# Minibinder variants against uridine kinase

The target was uridine kinase from Bacillota.

Target sequence: MEKVKTMTIGIAGGSASGKTTLCNRLAEKLKNEEPKIFHMDEYFKPEKLRPRARALTGNREYVDDNHPDTMYLRKLYEDIVKERERGNSRIILVEGLLTLYDDDICSLLDLKLFIDCRVDERILRRLERNMQKGLSREEITDVYLDVVRYRHDQYVEPSKWRADLILNGANPSQTAENMIIDYIKKYTR

Starting binder: MYLFEISPGLYMGVREDSTAAERRRKKLLILLAAIDQGEMTEEMRAAWALLDILDEEARARGE

In silico complex, binder last:
């Protein structure tokens, strides 16, 4: 079968930045194109195989869910390559914290989006979300201060500079999203 | 890295070590933004000018 050129879009950003929400809105606006969507959080290793981290002070240890080794990133890469080789999808969306960090995944992306959201907004969103799931304020803040913020600074924030476009996750813009949709549609024609 | 607001709430980063393909894509994004807004803003022109300079430098290196 003669293959159609597939456009692969990466969407990255910090925890609670709005990257999943943007991904879902783009997919809805592109629904007639039937985009294939990869969510990086579906590639977590079983908990017992995930790395652990120790706090810089004290003796607390955590499952290190923001470290690149917590996920099967090589498998995600291979699944994207297989979908592109199949040639049935015009649009692939890849959403995840580390989408612009991982060199192999990043090399597949035709458009690179980073959702920049100020840290105070992200922390408050993260706190609210996780308290609604039943975690205590102390549990949420302890793991954030001991581990999560450092992994964000080490792996996620620097990847912003690989982006083609950076969106404001604290104040989403319909105009920005519509421009991105227009670009994707022009590319796939 | 230089940042340009090419549409309200939408920023374009331009890296000095960008590839030719990256620069072409970014020029297309600027043109689309200009069509959308009905004008080429100062931020768009600045981004375009930098992309042109980087294209010239790459050409001088034999690319």
């Amino acid at each position: 079968m003669e293959k159609v050129k597939t456009m692969t879009i990466g969407i990255a950003g910090g925890s609670a930045s709005g990257k999943t929400t943007l991904c879902n809105r783009l997919a809805e606006k592109l629904k007639n194109e039937e985009p294939k969507i990869f969510h990086m959080d579906e590639y977590f290793k079983p908990e017992k195989l995930r790395p652990r981290a120790r706090a810089l002070t004290g003796n607390r240890e955590y499952v290190d869910d923001n470290h690149p080794d917590t996920m099967y990133l090589r498998k995600l890469y291979e699944d994207i390559v297989k979908e592109r080789e199949r040639g049935n999808s015009r649009i692939i969306l890849v959403e995840g914290l580390l989408t612009l960090y991982d060199d192999d995944i990043c090399s597949l992306l035709d458009l690179k989006l980073f959702i920049d959201c100020r840290v105070d907004e992200r922390i408050l969103r993260r706190l609210e979300r996780n308290m609604q799931k039943g975690l205590s304020r102390e549990e949420i803040t302890d793991v954030y201060l001991d581990v999560v913020r450092y992994r964000h600074d080490q792996y996620v924030e620097p990847s912003k500079w690989r982006a083609d476009l950076i969106l404001n996750g604290a104040n989403p813009s319909q105009t920005a999203e519509n421009m991105i949709i227009d670009y994707i549609k022009k590319y796939t024609r | 890295m230089y940042l340009f607001e090419i549409s309200p709430g939408l920023y374009m980063g331009v890296r000095e070590d960008s590839t030719a393909a990256e620069r072409r894509r970014k020029k297309l994004l600027i043109l689309l933004a200009a069509i959308d807004q009905g004008e080429m803003t100062e931020e768009m022109r600045a981004a375009w000018a930098l992309l042109d300079i980087l294209d010239e430098e790459a050409r001088a290196r034999g690319e």

The structures and binding effects described here are model predictions, and none was measured experimentally.

Round 1. Mutant: L10F+M12A; predicted classification: strongly affinity-reducing. In the starting design, our baseline, both residues lay on the binder's second strand. L10 nestled against target L165, L167, A176 and M179, and M12 also leaned on L165. The variant could not be placed reliably. Phenylalanine may have crowded that hydrophobic patch while alanine left part of it uncovered, but the two effects could not be separated.

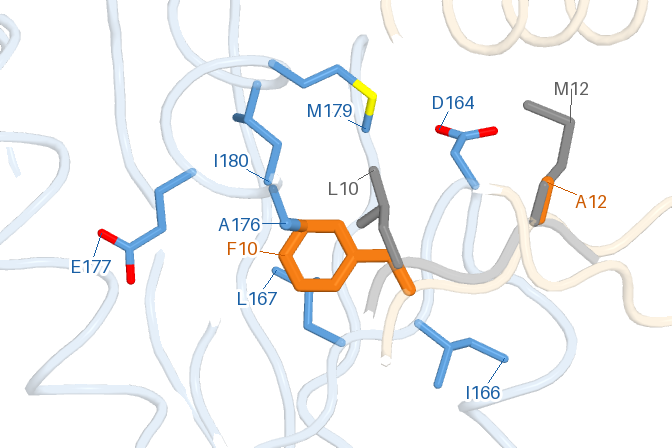
L10F+M12A near target I166, L167, A176 and M179, with old side chains gray, new ones orange and target residues blue. These views use one predicted model apiece and draw its polar contacts as dashes; the discussion ignores those that don't recur across predictions.

Round 2. Versus the baseline, R15V+L28M was predicted to be much the weaker binder. The binder's loop residue R15 had hydrogen-bonded to the backbone of target W161, while L28, on its first helix, rested against target Y183. No convincing binding mode emerged. A valine side chain cannot donate that hydrogen bond, although the more flexible methionine may also have contributed.

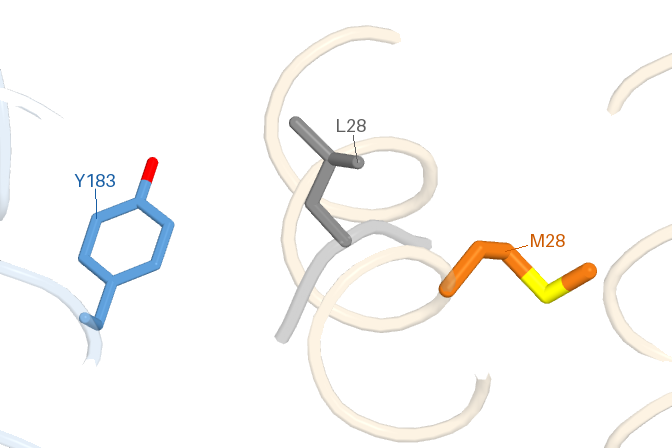
L28M beside target Y183, superimposed on the baseline pose.

Round 3. Here M1I+R15W kept predicted binding about steady. Isoleucine touched target W161 as methionine had, and tryptophan replaced arginine's hydrogen bond with packing against that same residue. Binder Y11 gained packing against target I166, while binder M12, R25 and K26 lost theirs against target L165, Y183 and D164, respectively. Gains and losses apparently balanced, and the baseline stayed.

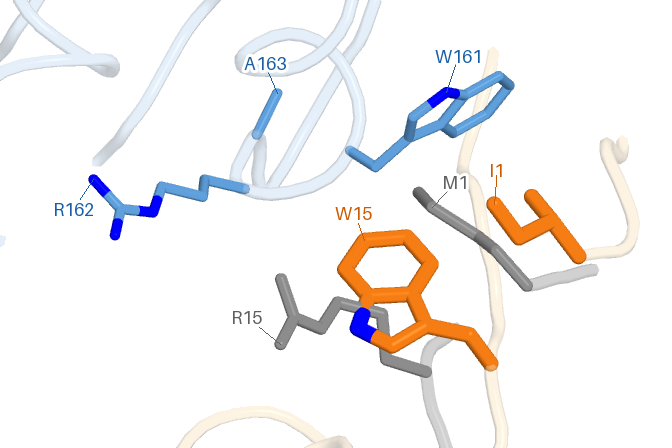
M1I+R15W with target W161, R162 and A163.

Round 4. Mutant: P8F+G9Y; predicted classification: strongly affinity-reducing. In the loop between the binder's strands, P8 had made a backbone hydrogen bond to target S173, and G9 had grazed target I166, L167 and N168. The variant had no dependable pose. Proline and glycine often shape tight turns, so two aromatics may have distorted this one.

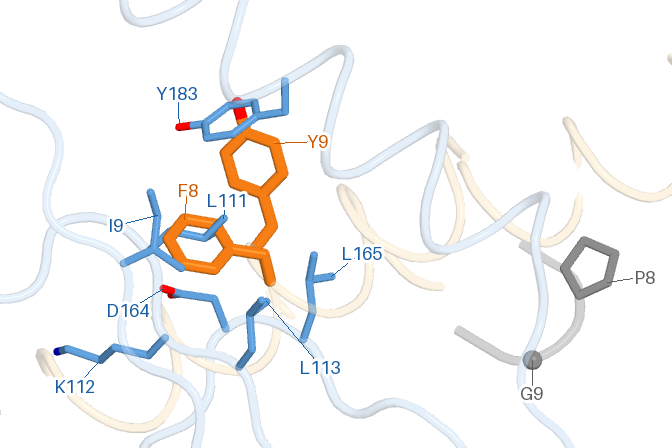
P8F+G9Y overlaid on the baseline pose, with target L111, K112, D164, L165 and Y183.

Round 5. Against the baseline, L10V+Y11L was expected to bind far more weakly. Binder L10 had occupied the hydrophobic patch around target L167, and Y11 had paired backbone to backbone with target I166. Leucine can make the same backbone bond, and with no trustworthy model of the new complex, the contacts did not explain the loss.

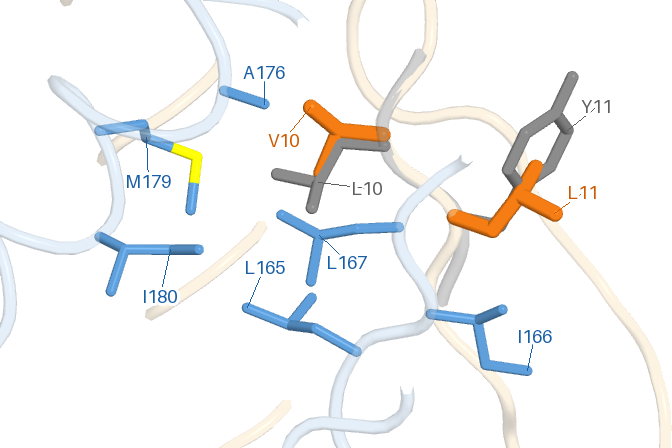
L10V+Y11L laid over the baseline pose, near target L165, I166, L167 and A176.

Round 6. Here R15L+K26Q sharply lowered predicted binding. Leucine removed the side chain that had bonded to the backbone of target W161, and glutamine removed a positive charge from the binder's first helix, where it had lain against target D164. Either could have mattered, since the variant's position on the target was too uncertain to read.

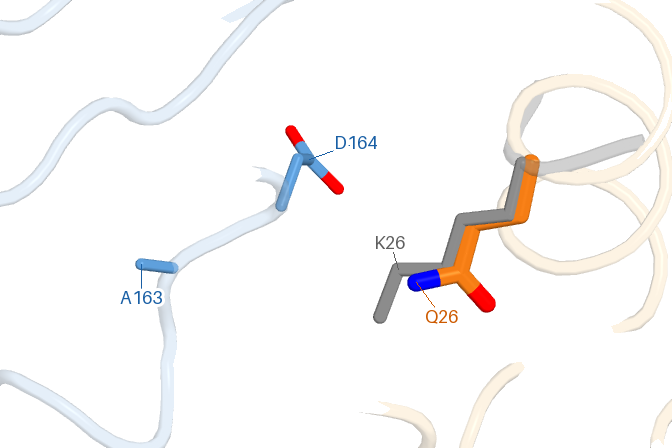
K26Q beside target A163 and D164, superimposed on the baseline pose.

Round 7. Mutant: G9W; predicted classification: roughly affinity-neutral. Where the loop glycine had only brushed the surface, tryptophan lay against target N171 and S173, and its backbone bonded to that of target N168. The position evidently had room for a large ring, but the added contacts brought no clear benefit, and the mutation was not kept.

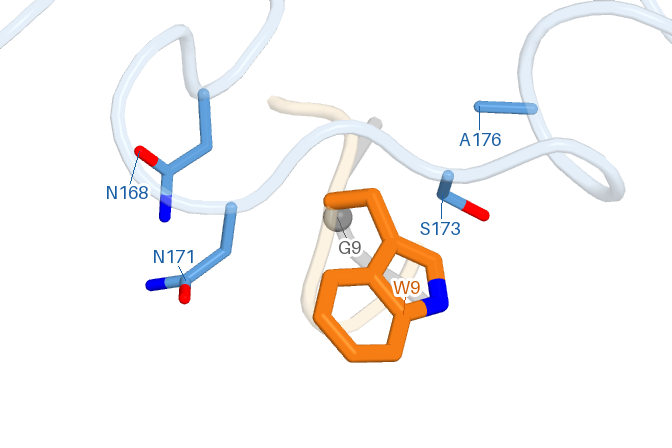
G9W with target N168, N171, S173 and A176.

Round 8. Versus the baseline, D36R was predicted to be the stronger binder. The aspartate on the binder's first helix had sat close to another negative charge, target D182. Arginine formed a salt bridge with D182 and packed along target N178 and M179. Turning repulsion into attraction most likely explained the gain, and this variant became the baseline.

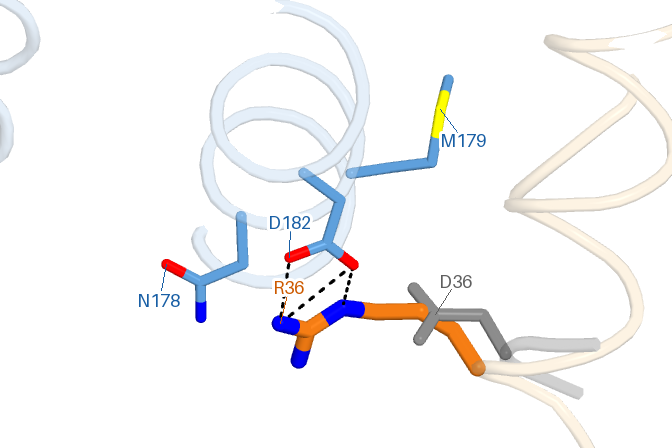
D36R with target N178, M179 and D182.

Round 9. Here L10V+I35R greatly raised predicted binding. Valine kept hold of target L165, L167 and A176 but no longer reached M179. Binder P8 also lost its bond to target S173, and binder L29 its contact with target M179. Position 35, on the first helix, made no lasting target contact before or after, so the contacts did not account for the gain. Valine's preference for strands or a more polar helix surface might have helped, though L10V had also been part of the loss in round 5. Both mutations were carried forward.

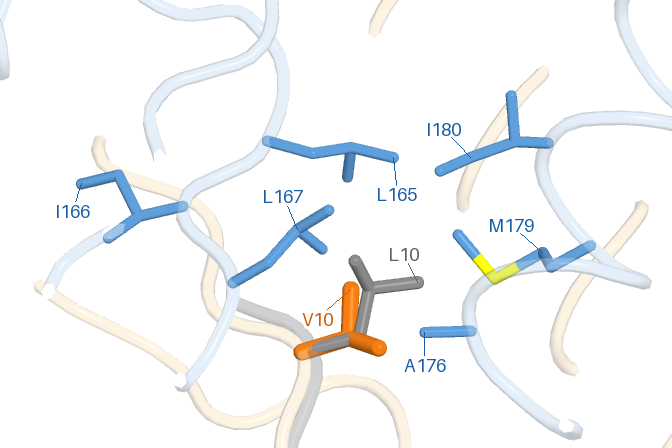
L10V among target L165, L167, A176 and M179.

Round 10. Mutant: R25Y; predicted classification: affinity-reducing. On the binder's first helix, R25 had formed a salt bridge with target D164, despite lying near the positive target K112. Tyrosine still packed against target D164 and Y183 but offered D164 only a hydrogen bond. New contacts from binder M12 to target L165, and from binder G13 and K26 to D164, did not compensate. This suggested that the charge at position 25 mattered, and arginine stayed.

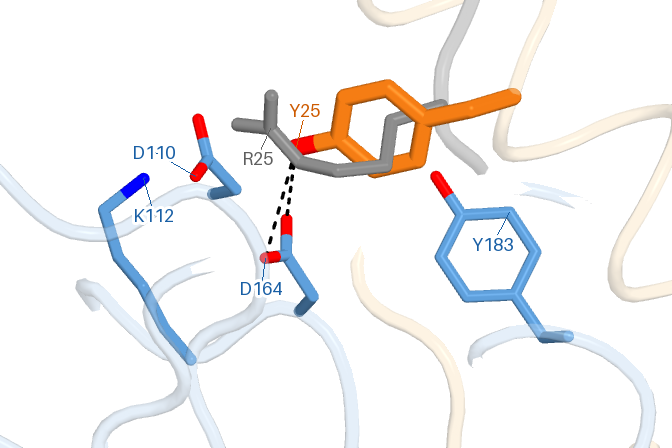
R25Y with target D110, K112, D164 and Y183.

Round 11. Compared with the baseline, L3V+Y11R was expected to bind more strongly. On the binder's first strand, valine settled against target W161, which leucine had only skimmed. On the second, arginine preserved tyrosine's backbone bond and packing with target I166 and added a salt bridge to target D116, albeit near the positive K160. Either new contact could have helped, and both mutations entered the baseline.

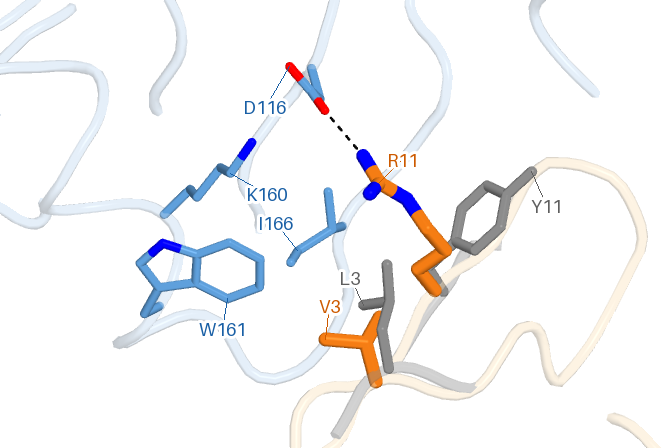
L3V+Y11R with target D116, K160, W161 and I166.

Round 12. Here R25Y+L29Y lowered predicted binding severely. Binder Y25 lay against target Y183 and Y187, giving up the salt bridge to D164. One helical turn along, Y29 kept target L165 but exchanged Y183 for M179. Binder M12, G13 and K26 gained the same contacts as in round 10, but binder L32 lost target D182 and Y183, and binder R36 lost target N178. Two bulky rings may have shifted the helix, and neither was retained.

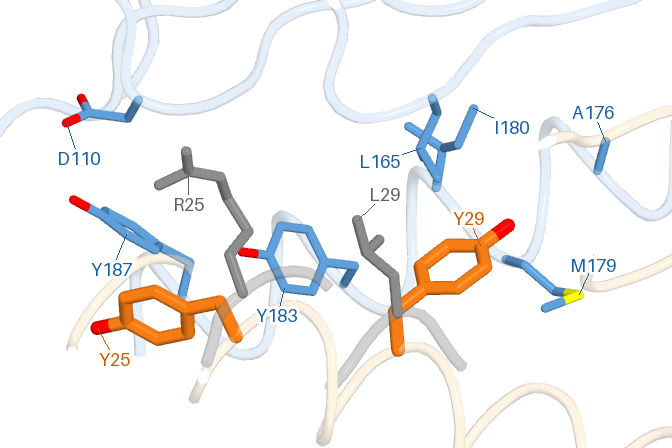
R25Y+L29Y with target L165, M179, Y183 and Y187.

Round 13. Mutant: G13P+R25K; predicted classification: affinity-enhancing. Glycine on the binder's second strand had made no persistent contact, whereas proline packed against target I166, and neighboring binder M12 regained target L165. Lysine preserved the salt bridge to target D164 and the packing against Y183, bonded to the backbone of target D110, and avoided arginine's close approach to target K112. Either mutation may have driven the gain, and both joined the baseline.

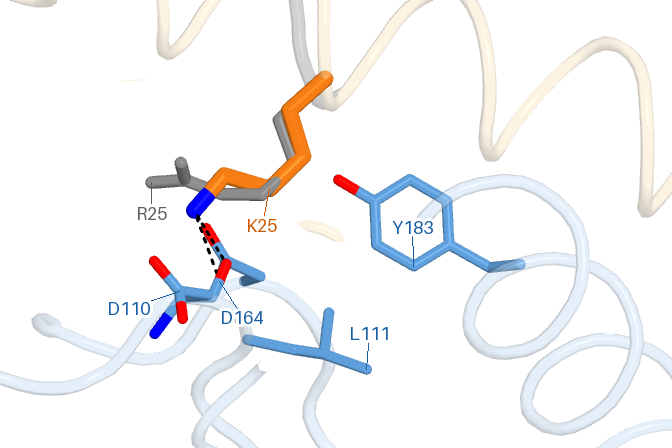
R25K with target D110, L111, D164 and Y183.

Round 14. Versus the baseline, M12Y+K25Y was predicted to be a far weaker binder. No reliable complex emerged. Tyrosine could not reproduce the salt bridge from binder K25 to target D164, a likely cost given round 10. The ring at binder position 12 may also have fitted target L165 less well than the pliable methionine.

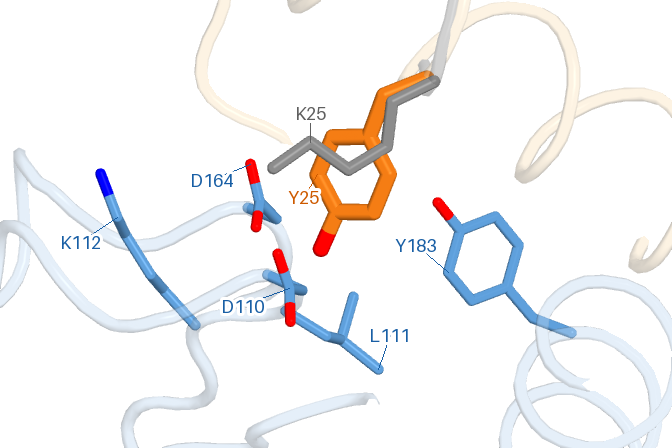
K25Y overlaid on the baseline pose, with target D110, K112, D164 and Y183.

Round 15. Here S7L+A33F left predicted binding essentially unchanged. Serine on the binder's first strand had hardly reached target T175, whereas leucine met M179. On the first helix, phenylalanine kept alanine's contact with target M179 and added L165. Binder Q37 also reached M179, but binder V10, K25 and L28 lost target A176, Y183 and K186, respectively. The extra bulk seemed merely to redistribute packing, and the baseline stood.

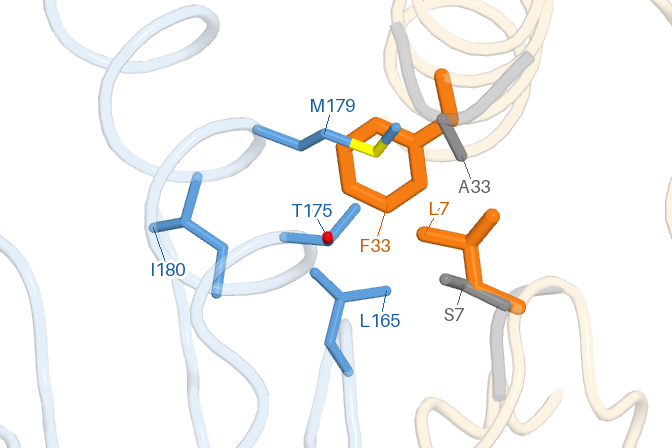
S7L+A33F with target L165, T175, M179 and I180.

Round 16. Mutant: K26H+L29I; predicted classification: roughly affinity-neutral. In this baseline, binder K26 only grazed target A163 and D164, and histidine likewise just brushed D164. Isoleucine reproduced leucine's packing against target L165 and Y183. With the helix making much the same contacts, the tie was unsurprising, and neither mutation was kept.

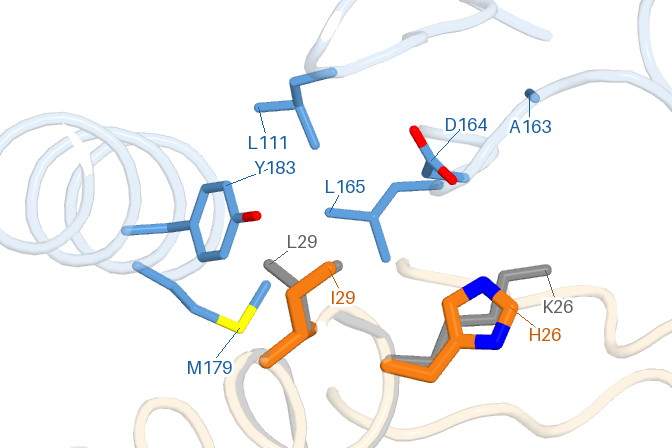
K26H+L29I with target A163, D164, L165 and Y183.

The best design overall was that of round 13, carrying L3V+L10V+Y11R+G13P+R25K+I35R+D36R. It was predicted to bind far better than the start, with a confidently modelled interface.

Final binder: MYVFEISPGVRMPVREDSTAAERRKKKLLILLAARRQGEMTEEMRAAWALLDILDEEARARGE

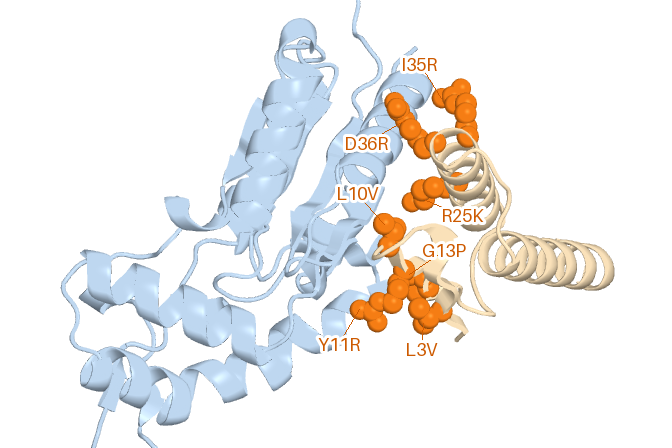
The final complex, with the target pale blue, the binder pale orange and side chains that differ from the start as orange spheres.

The predictions favored a binder that paired its backbone with the target's strand, through G9 to target N168 and R11 to target I166, and surrounded that pairing with modest hydrophobic side chains. Binder M1 and V3 covered target W161, binder V10 and M12 covered the patch around target L165, and binder P13 met target I166. From the helix, binder L28, L29 and L32 gathered around target Y183, with A33 against target M179.

They also favored positive side chains facing the target's aspartates: binder R11 for D116, K25 for D164 and R36 for D182, with single mutations supporting the charges at 25 and 36. The clearest things to avoid were aspartate at binder position 36 and tyrosine at 25. Aromatics at 8, 10, 12 or 29, and valine or leucine at 15, were suspect, though tested only in pairs. Extra bulk at 7, 9 or 33 could be accommodated but brought no predicted gain in affinity.